# An antibody Fv against a bacterial DUF952 protein

We start with an antibody Fv whose heavy and light chains both rest against the target, a bacterial DUF952 domain-containing protein. Every structure and binding outcome here is computed rather than measured.

The target: MLIYKILRADEWAALQSSGETAGAPIDVSDGFVHFSTAEQVRETAAKHFAGADGLLLLAFDANALGEALKWEVSRGGALFPHLYAPLRLADVLWHKVLPFENGAHEFPDDL

The starting design: VH: QVQLVQSGAEVKKPGASVKVSCKGSGYTFTEGLLHWVRQAPGQRLEWIGEIIIRYGNTKYNQKFKGRVTLTVDISASTAYMELSSLRSEDTAVYYCARKLADPDDPDIFMIWGQGTLVTVSS VL: DVVMTQSPLSLPVTPGEPASISCRSSQSHLLGGLGVLINWYLQKPGQSPQLLIYGVSDRASGVPDRFSGSGSGTDFTLKISRVEAEDVGVYYCMQKDIYSTTFGQGTKVEIK

Predicted structure:
């Protein structure tokens, strides 16, 4: 099962340079790395990244993240994947530019 | 509404222990981190540690490691901070605090308990 | 440990005028603050601290727009565009990473 993380370009560059991170400021604040499912990621972009350029969409295999990945109730009562471990470059399956066009971010069609 | 209510003021002698409680209400208690922070009279805020409420994992300021224990009773919606081997310099107001994200509001806010004065004197 | 250094430590202000508080971290923060959280708090006299700014520049819910945060690397600034009498108190910057949380010394803002 694929799960997704949105990073800003400078955040992606930092992850590539360091190999691992505690995450974006929100992740540090909450004590776990926030992920989204395919069904959640468009709303995540709309609520938290509206109008932002230079975004990267990163894909991860939920099964490969092990027991540190917890499915917890959050936004709207839905279960969201939360990682209680560092975000690691080695766990990224692929990344894609996430452009902002026509009032929304343009996601890959096959999520 | 949403609040953290702490136990009352304590007076202790050097070498004793103190256990401060922090009861949450008006929100789902089990999510996120709970922090403990203290402030000695006229001094800066000083972080003591944090606990992941649902799983009980802790991190401590190394200054307090070995003397502080953070715990949670989920059924009572209450967190505890126990500080042992008390010294006069442990006299401070002790706060619990946590971040809550409102699912319908992207803004982040943090709530703080009212503070608990712990006085250590002979 | 990370050390957060605030300047000035005391800031007498005239109502209606701007104010600025600086905060410097002993730890470098790379590209967009990844792995680090920078917050600002206000502690009014006799009260618990309250969050003003999180993530360098985002205002917490209910914080007036006269408050703004900025900065990058090791240097961060809180600005008050027009100080009001209710803004008196001690302002703290804070850095959190996966290992620790550290507060600055505080800046006491008072009406002169």
């Amino acid at each position: 099962m694929l799960i997704y993380k949105i990073l800003r370009a400078d955040e992606w560059a930092a992850l590539q340079s360091s190999g691992e991170t505690a995450g974006a400021p929100i992740d540090v604040s909450d004590g776990f790395v926030h992920f989204s499912t395919a069904e959640q990621v468009r709303e995540t972009a709309a609520k938290h990244f509206a109008g932002a350029d230079g975004l990267l969409l990163l894909a991860f295999d939920a099964n490969a993240l092990g027991e540190a990945l917890k499915w917890e109730v959050s936004r709207g009562g839905a279960l969201f994947p939360h990682l209680y471990a560092p975000l690691r470059l080695a766990d990224v399956l692929w990344h894609k530019v996430l452009p902002f066009e026509n009032g929304a971010h343009e996601f890959p069609d096959d999520l | 509404q949403v609040q953290l209510v702490q136990s009352g003021a304590e007076v202790k002698k050097p070498g004793a222990s103190v256990k401060v409680s922090c009861k949450g209400s008006g929100y789902t208690f089990t999510e996120g981190l709970l922090h403990w922070v203290r402030q000695a009279p006229g001094q800066r805020l000083e972080w003591i540690g944090e606990i992941i409420i649902r799983y009980g994992n802790t991190k401590y300021n190394q200054k307090f490691k070995g003397r502080v224990t953070l715990t949670v009773d989920i059924s009572a919606s209450t967190a505890y901070m126990e500080l042992s081997s008390l010294r006069s310099e442990d006299t401070a107001v002790y706060y619990c605090a946590r971040k809550l994200a409102d699912p319908d509001d992207p803004d982040i806010f943090m709530i703080w308990g009212q503070g608990t004065l712990v006085t250590v004197s002979s | 440990d990370v050390v957060m250094t605030q300047s000035p430590l005391s800031l007498p202000v005239t109502p209606g005028e701007p104010a600025s508080i600086s905060c410097r971290s002993s730890q470098s923060h790379l590209l967009g603050g990844l792995g680090v959280l920078i917050n600002w708090y206000l502690q009014k006299p006799g009260q618990s601290p309250q969050l003003l700014i999180y993530g360098v520049s985002d205002r917490a819910s209910g914080v007036p727009d006269r408050f703004s945060g900025s900065g990058s690397g090791t240097d961060f600034t809180l600005k008050i565009s027009r100080v009001e009498a209710e803004d008196v108190g001690v302002y703290y910057c804070m850095q959190k990473d996966i290992y620790s949380t550290t507060f600055g010394q505080g800046t006491k803002v008072e009406i002169k």

Numbering runs sequentially along each chain, not by an antibody convention. Heavy Lys99 forms a salt bridge with target Asp30, and heavy Leu33 lies against target Asp30 and Gly31. Light Leu34 nestles among target Glu11, Ala14 and Leu15, light Gly35 makes a backbone hydrogen bond with target Gly23, and light Leu37 covers target Pro25, Val28 and Ser29.

## 1. Heavy Ile52→Pro

Heavy Ile52, in CDR-H2, leans on target Tyr84. Carrying Ile52→Pro, the binder is predicted to be severely impaired relative to the start, our running best.

No reliable pose emerges. Proline restricts the backbone and lacks an amide hydrogen, so it may distort the loop.

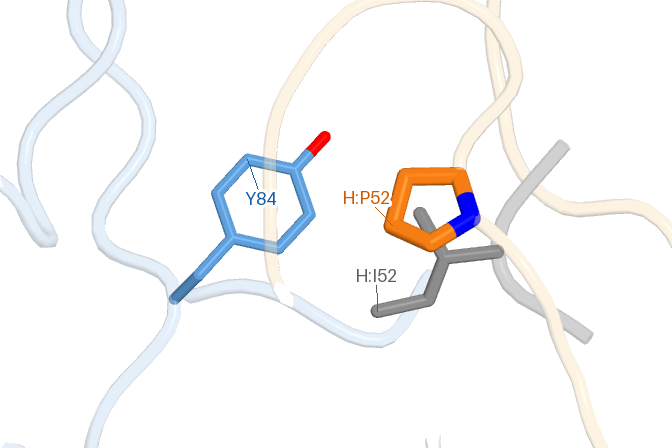
Heavy Ile52→Pro beside target Tyr84, with the old side chain gray, the new one orange and the target blue. Throughout, dashed lines are the polar contacts of just the one model drawn; only those that persist from model to model count as bonds in the text.

## 2. Light Leu31→Glu

Over in CDR-L1, light Leu31 just grazes target Asp10. What Leu31→Glu does, basically, is reduce predicted binding, so we keep leucine.

This design cannot be placed with confidence. One plausible reason is repulsion between the new carboxylate and the target aspartate.

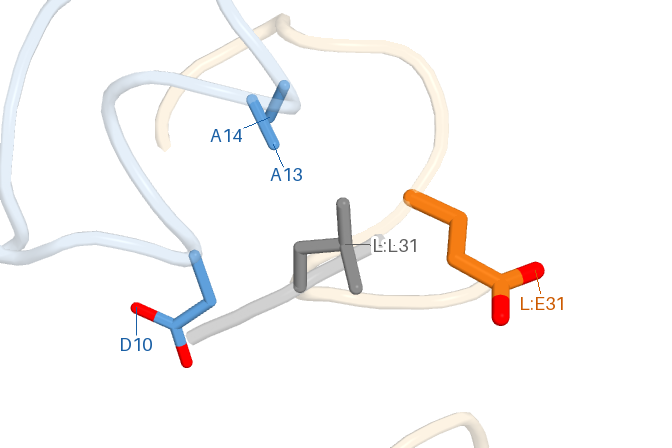
Light Leu31→Glu, laid onto the earlier pose, with target Asp10, Ala13 and Ala14.

## 3. Light Leu31→Tyr

Take the same leucine, with its glancing contact to target Asp10. Bearing Leu31→Tyr, the binder is expected to bind with roughly unchanged strength, and the running best stays.

The tyrosine rests on target Ala14 without evident benefit. A large neutral side chain seems tolerated where an acid is not.

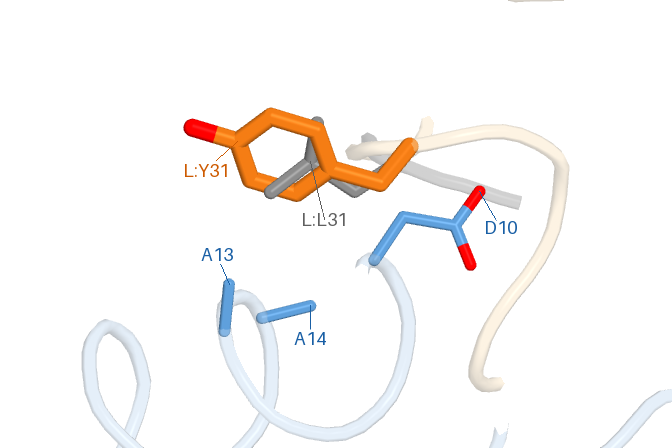
Light Leu31→Tyr with target Asp10, Ala13 and Ala14.

## 4. Light Lys96→Phe

Light Lys96, in CDR-L3, lies against target Val28. Our model estimates that Lys96→Phe greatly diminishes binding.

The pose becomes uncertain. You might expect phenylalanine to suit a valine neighbour, but a rigid ring may not fit where a slender, flexible lysine does.

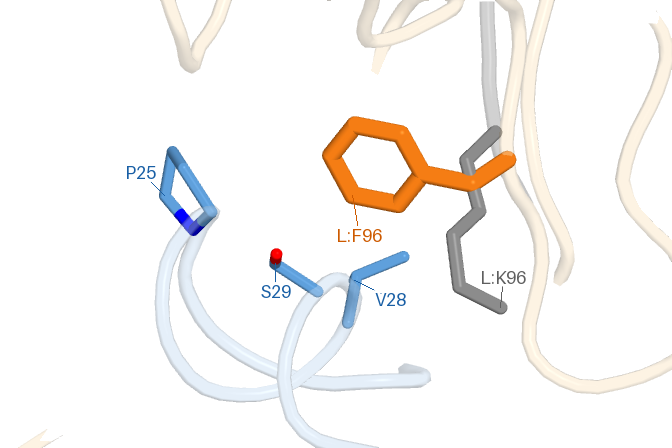
Light Lys96→Phe with target Pro25, Val28 and Ser29.

## 5. Heavy Glu31→Tyr

Heavy Glu31, in CDR-H1, only brushes Val73 on a target strand. Carrying Glu31→Tyr, the binder improves in predicted binding, and this design becomes the running best.

The tyrosine lies along target Glu72 and Val73 and hydrogen-bonds to the Val73 backbone. Elsewhere, heavy Pro103 reaches target Ser74, and light Tyr54 engages target Pro25. The gain probably reflects these added contacts, perhaps helped by removing an acid near target Glu72.

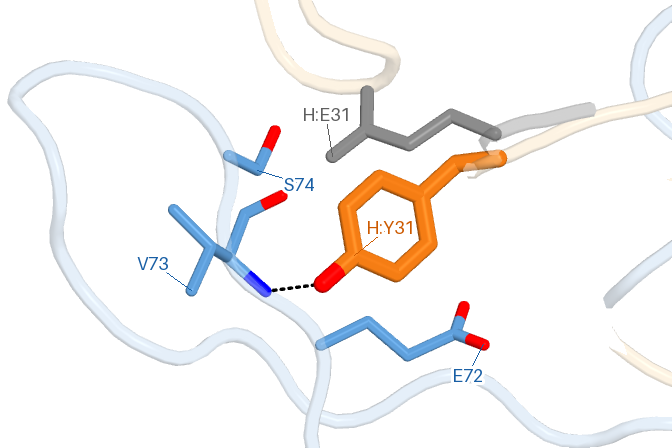
Heavy Glu31→Tyr with target Glu72, Val73 and Ser74.

## 6. Heavy Tyr55→Asn

In CDR-H2, heavy Tyr55 sits against target Lys70 and Tyr84 and hydrogen-bonds to target Glu72. What Tyr55→Asn does is leave modelled binding about as it was, so tyrosine stays.

The asparagine hardly reaches target Tyr84, and the pose shifts. The heavy Gly32 backbone now hydrogen-bonds to that tyrosine, while heavy Pro103 leaves target Phe32 and Ser74. Gains apparently offset losses.

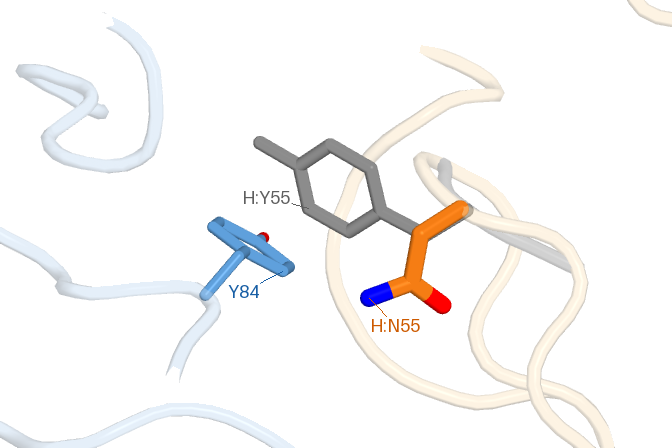
Heavy Tyr55→Asn beside target Tyr84, with the old binder laid onto the new pose.

## 7. Light Lys96→Ser

We return to light Lys96 and its contact with target Val28. Bearing Lys96→Ser, the binder is predicted to bind far less strongly.

Again there is no dependable pose. With both a ring and a small polar group disfavored, the position probably needs lysine's reach, its charge, or both.

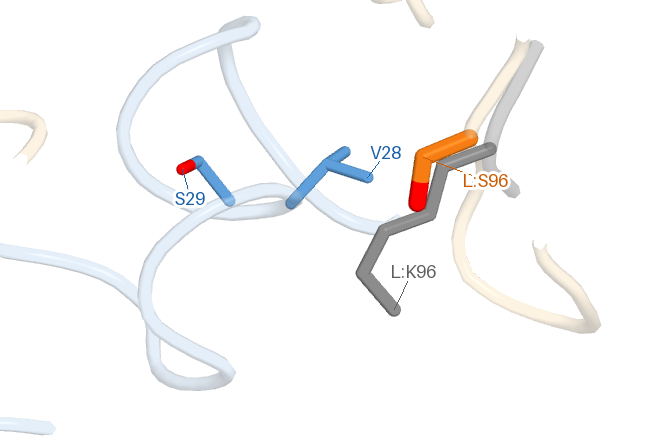
Light Lys96→Ser, laid onto the earlier pose, with target Val28 and Ser29.

## 8. Heavy Ile52→Asn

Now back to heavy Ile52, resting on target Tyr84. Our model estimates that Ile52→Asn boosts binding, and we carry the mutation forward.

The asparagine only skims target Tyr84. However, heavy Tyr31 trades packing against target Val73 for Phe32 and His82, and heavy Arg54 settles against target Glu72, which loses its hydrogen bond to heavy Tyr55. The benefit looks indirect: asparagine may let neighbours resettle without proline's backbone restriction.

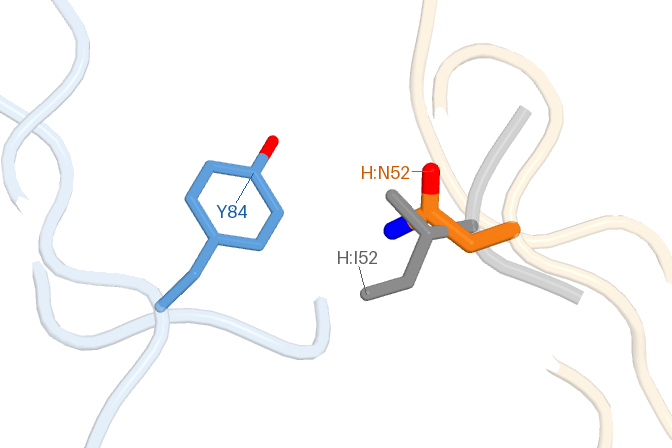
Heavy Ile52→Asn beside target Tyr84.

## 9. Heavy Arg54→His

In the same loop, heavy Arg54 lies against target Glu72 and forms a salt bridge with it. What Arg54→His does is sharply reduce computed binding.

The histidine holds no consistent contact with the target. Being shorter and mostly uncharged, it presumably cannot replace the ion pair.

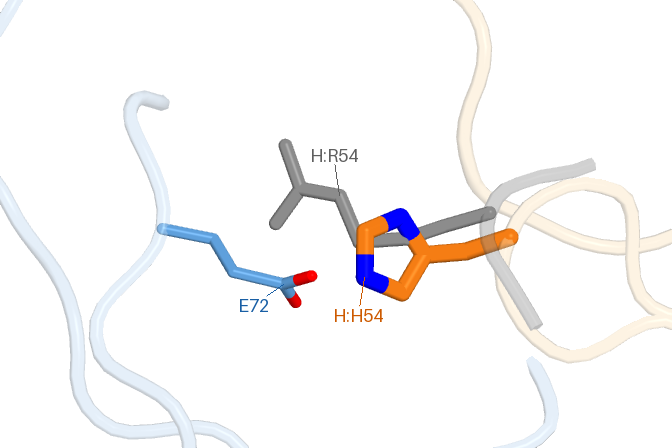
Heavy Arg54→His with target Glu72.

## 10. Light Gly33→Tyr

Light Gly33, in CDR-L1, makes faint contact with target Gly23. Bearing Gly33→Tyr, the binder is expected to bind much less strongly.

The ring reaches target Ala14, while heavy Asp105 loses target Arg75. These contacts hardly explain so large a drop; perhaps the loop needs glycine's small size or backbone freedom.

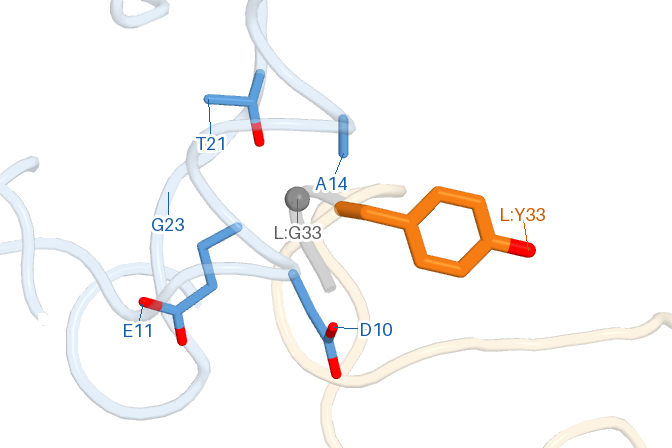
Light Gly33→Tyr with target Asp10, Glu11, Ala14, Thr21 and Gly23.

## 11. Heavy Pro103→Tyr

In CDR-H3, heavy Pro103 rests against target Phe32. Our model estimates that Pro103→Tyr diminishes binding.

Yet the tyrosine meets target Ile26, His34 and His48, and its backbone hydrogen-bonds to that last histidine. New contacts need not mean a better design: proline may be holding the loop in a useful shape.

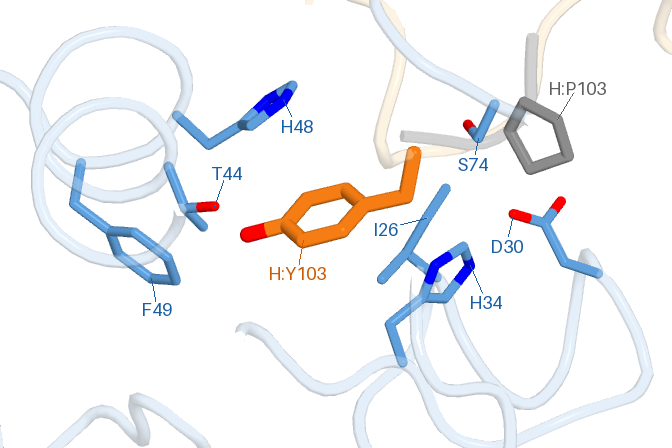
Heavy Pro103→Tyr among target residues including Ile26, His34 and His48.

## 12. Heavy Pro106→Asp

Further along CDR-H3, heavy Pro106 sits against Lys47 and His48 on a target helix. Carrying Pro106→Asp, the binder falls far below the running best in predicted binding.

The aspartate scarcely engages either residue, despite the lysine's opposite charge. Heavy Pro103 also loses target Phe32, and heavy Asp104 loses its hydrogen bond to target His34 while gaining one to target Gly76. That suggests the loop rearranges without this proline.

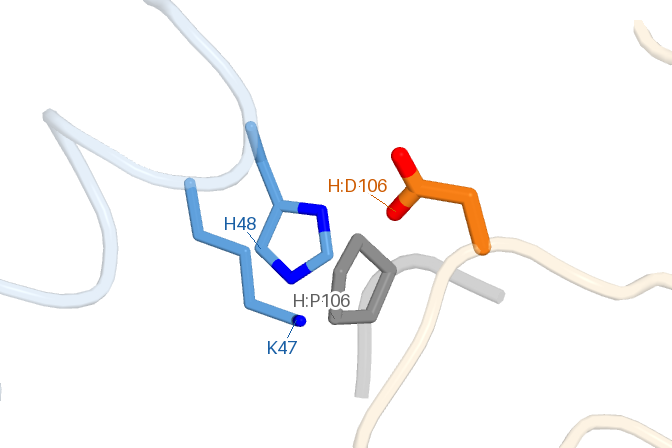
Heavy Pro106→Asp with target Lys47 and His48.

## 13. Heavy Asp104→Thr

Between those prolines, heavy Asp104 hydrogen-bonds to target His34, Ser74 and His82 through its side chain, and to target His48, Ser74 and Arg75 through its backbone. It also touches target Phe80. What Asp104→Thr does is cut modelled binding steeply.

Threonine keeps the Phe80 contact and makes a backbone hydrogen bond to target Lys47, but the original network disappears. A hydroxyl probably cannot stand in for the carboxylate.

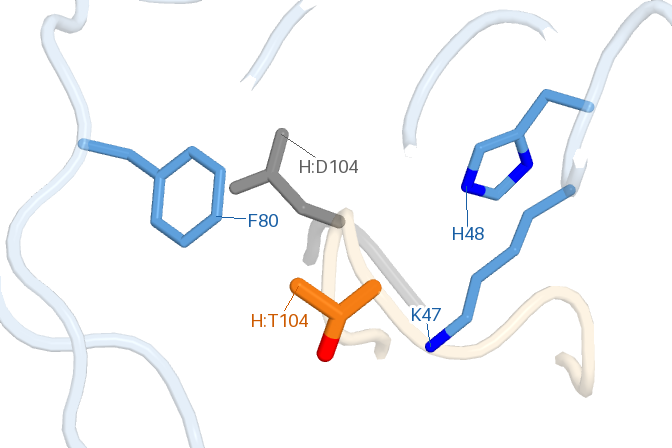
Heavy Asp104→Thr with target Lys47, His48 and Phe80, the old binder laid onto the new pose.

## 14. Heavy Phe109→Lys

Heavy Phe109, also in CDR-H3, has no lasting contact with the target. Bearing Phe109→Lys, the binder is predicted to bind more strongly, and it becomes the running best.

The lysine makes no persistent contact either. Heavy Tyr55 regains its hydrogen bond to target Glu72, heavy Arg54 keeps only its salt bridge there, and heavy Asp105 leaves target Arg75. These changes do not clearly explain the gain, though an effect on loop shape is possible.

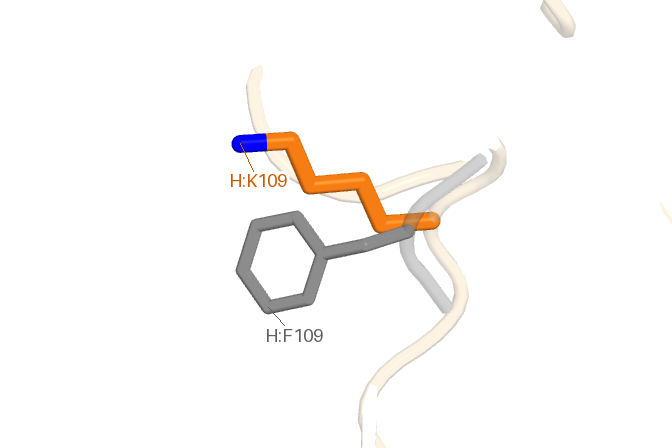
Heavy Phe109→Lys, with no target residue close enough to draw.

## What this target wants

The best design overall carries heavy Glu31→Tyr + Ile52→Asn + Phe109→Lys. Its interface is confidently modelled, and its predicted binding is far better than that of the start.

Its sequence: VH: QVQLVQSGAEVKKPGASVKVSCKGSGYTFTYGLLHWVRQAPGQRLEWIGEINIRYGNTKYNQKFKGRVTLTVDISASTAYMELSSLRSEDTAVYYCARKLADPDDPDIKMIWGQGTLVTVSS VL: DVVMTQSPLSLPVTPGEPASISCRSSQSHLLGGLGVLINWYLQKPGQSPQLLIYGVSDRASGVPDRFSGSGSGTDFTLKISRVEAEDVGVYYCMQKDIYSTTFGQGTKVEIK

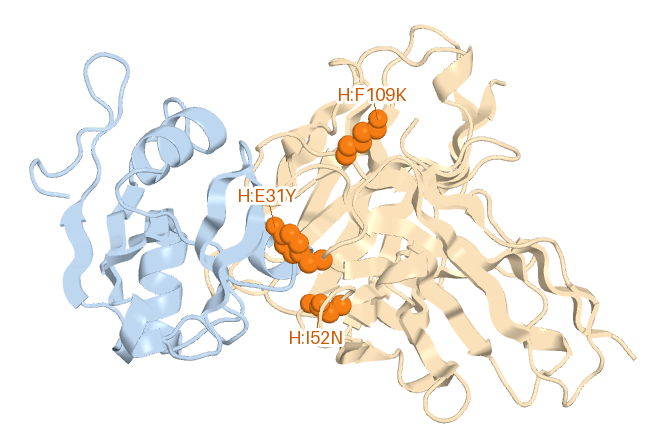
The whole final complex, with the target pale blue, the binder pale orange and side chains that differ from the start as orange spheres.

On the heavy chain, the predictions favor aspartate at 104 for its hydrogen bonds to target His34, Ser74 and His82, framed by prolines at 103 and 106. They favor tyrosine at 31 along the target strand and arginine at 54 opposite target Glu72. Asparagine at 52 and lysine at 109 seem to help indirectly, while 55 accepts tyrosine or asparagine.

On the light chain, they favor lysine at 96, glycine at 33 and a neutral residue at 31. The hydrophobic contacts of light Leu34 and Leu37 persist, as does the heavy Lys99 salt bridge, though no mutation tests them.

The predictions argue against an acid beside target Asp10, proline at heavy 52, and aromatic rings at light 33, light 96 or heavy 103, even where a ring adds contact.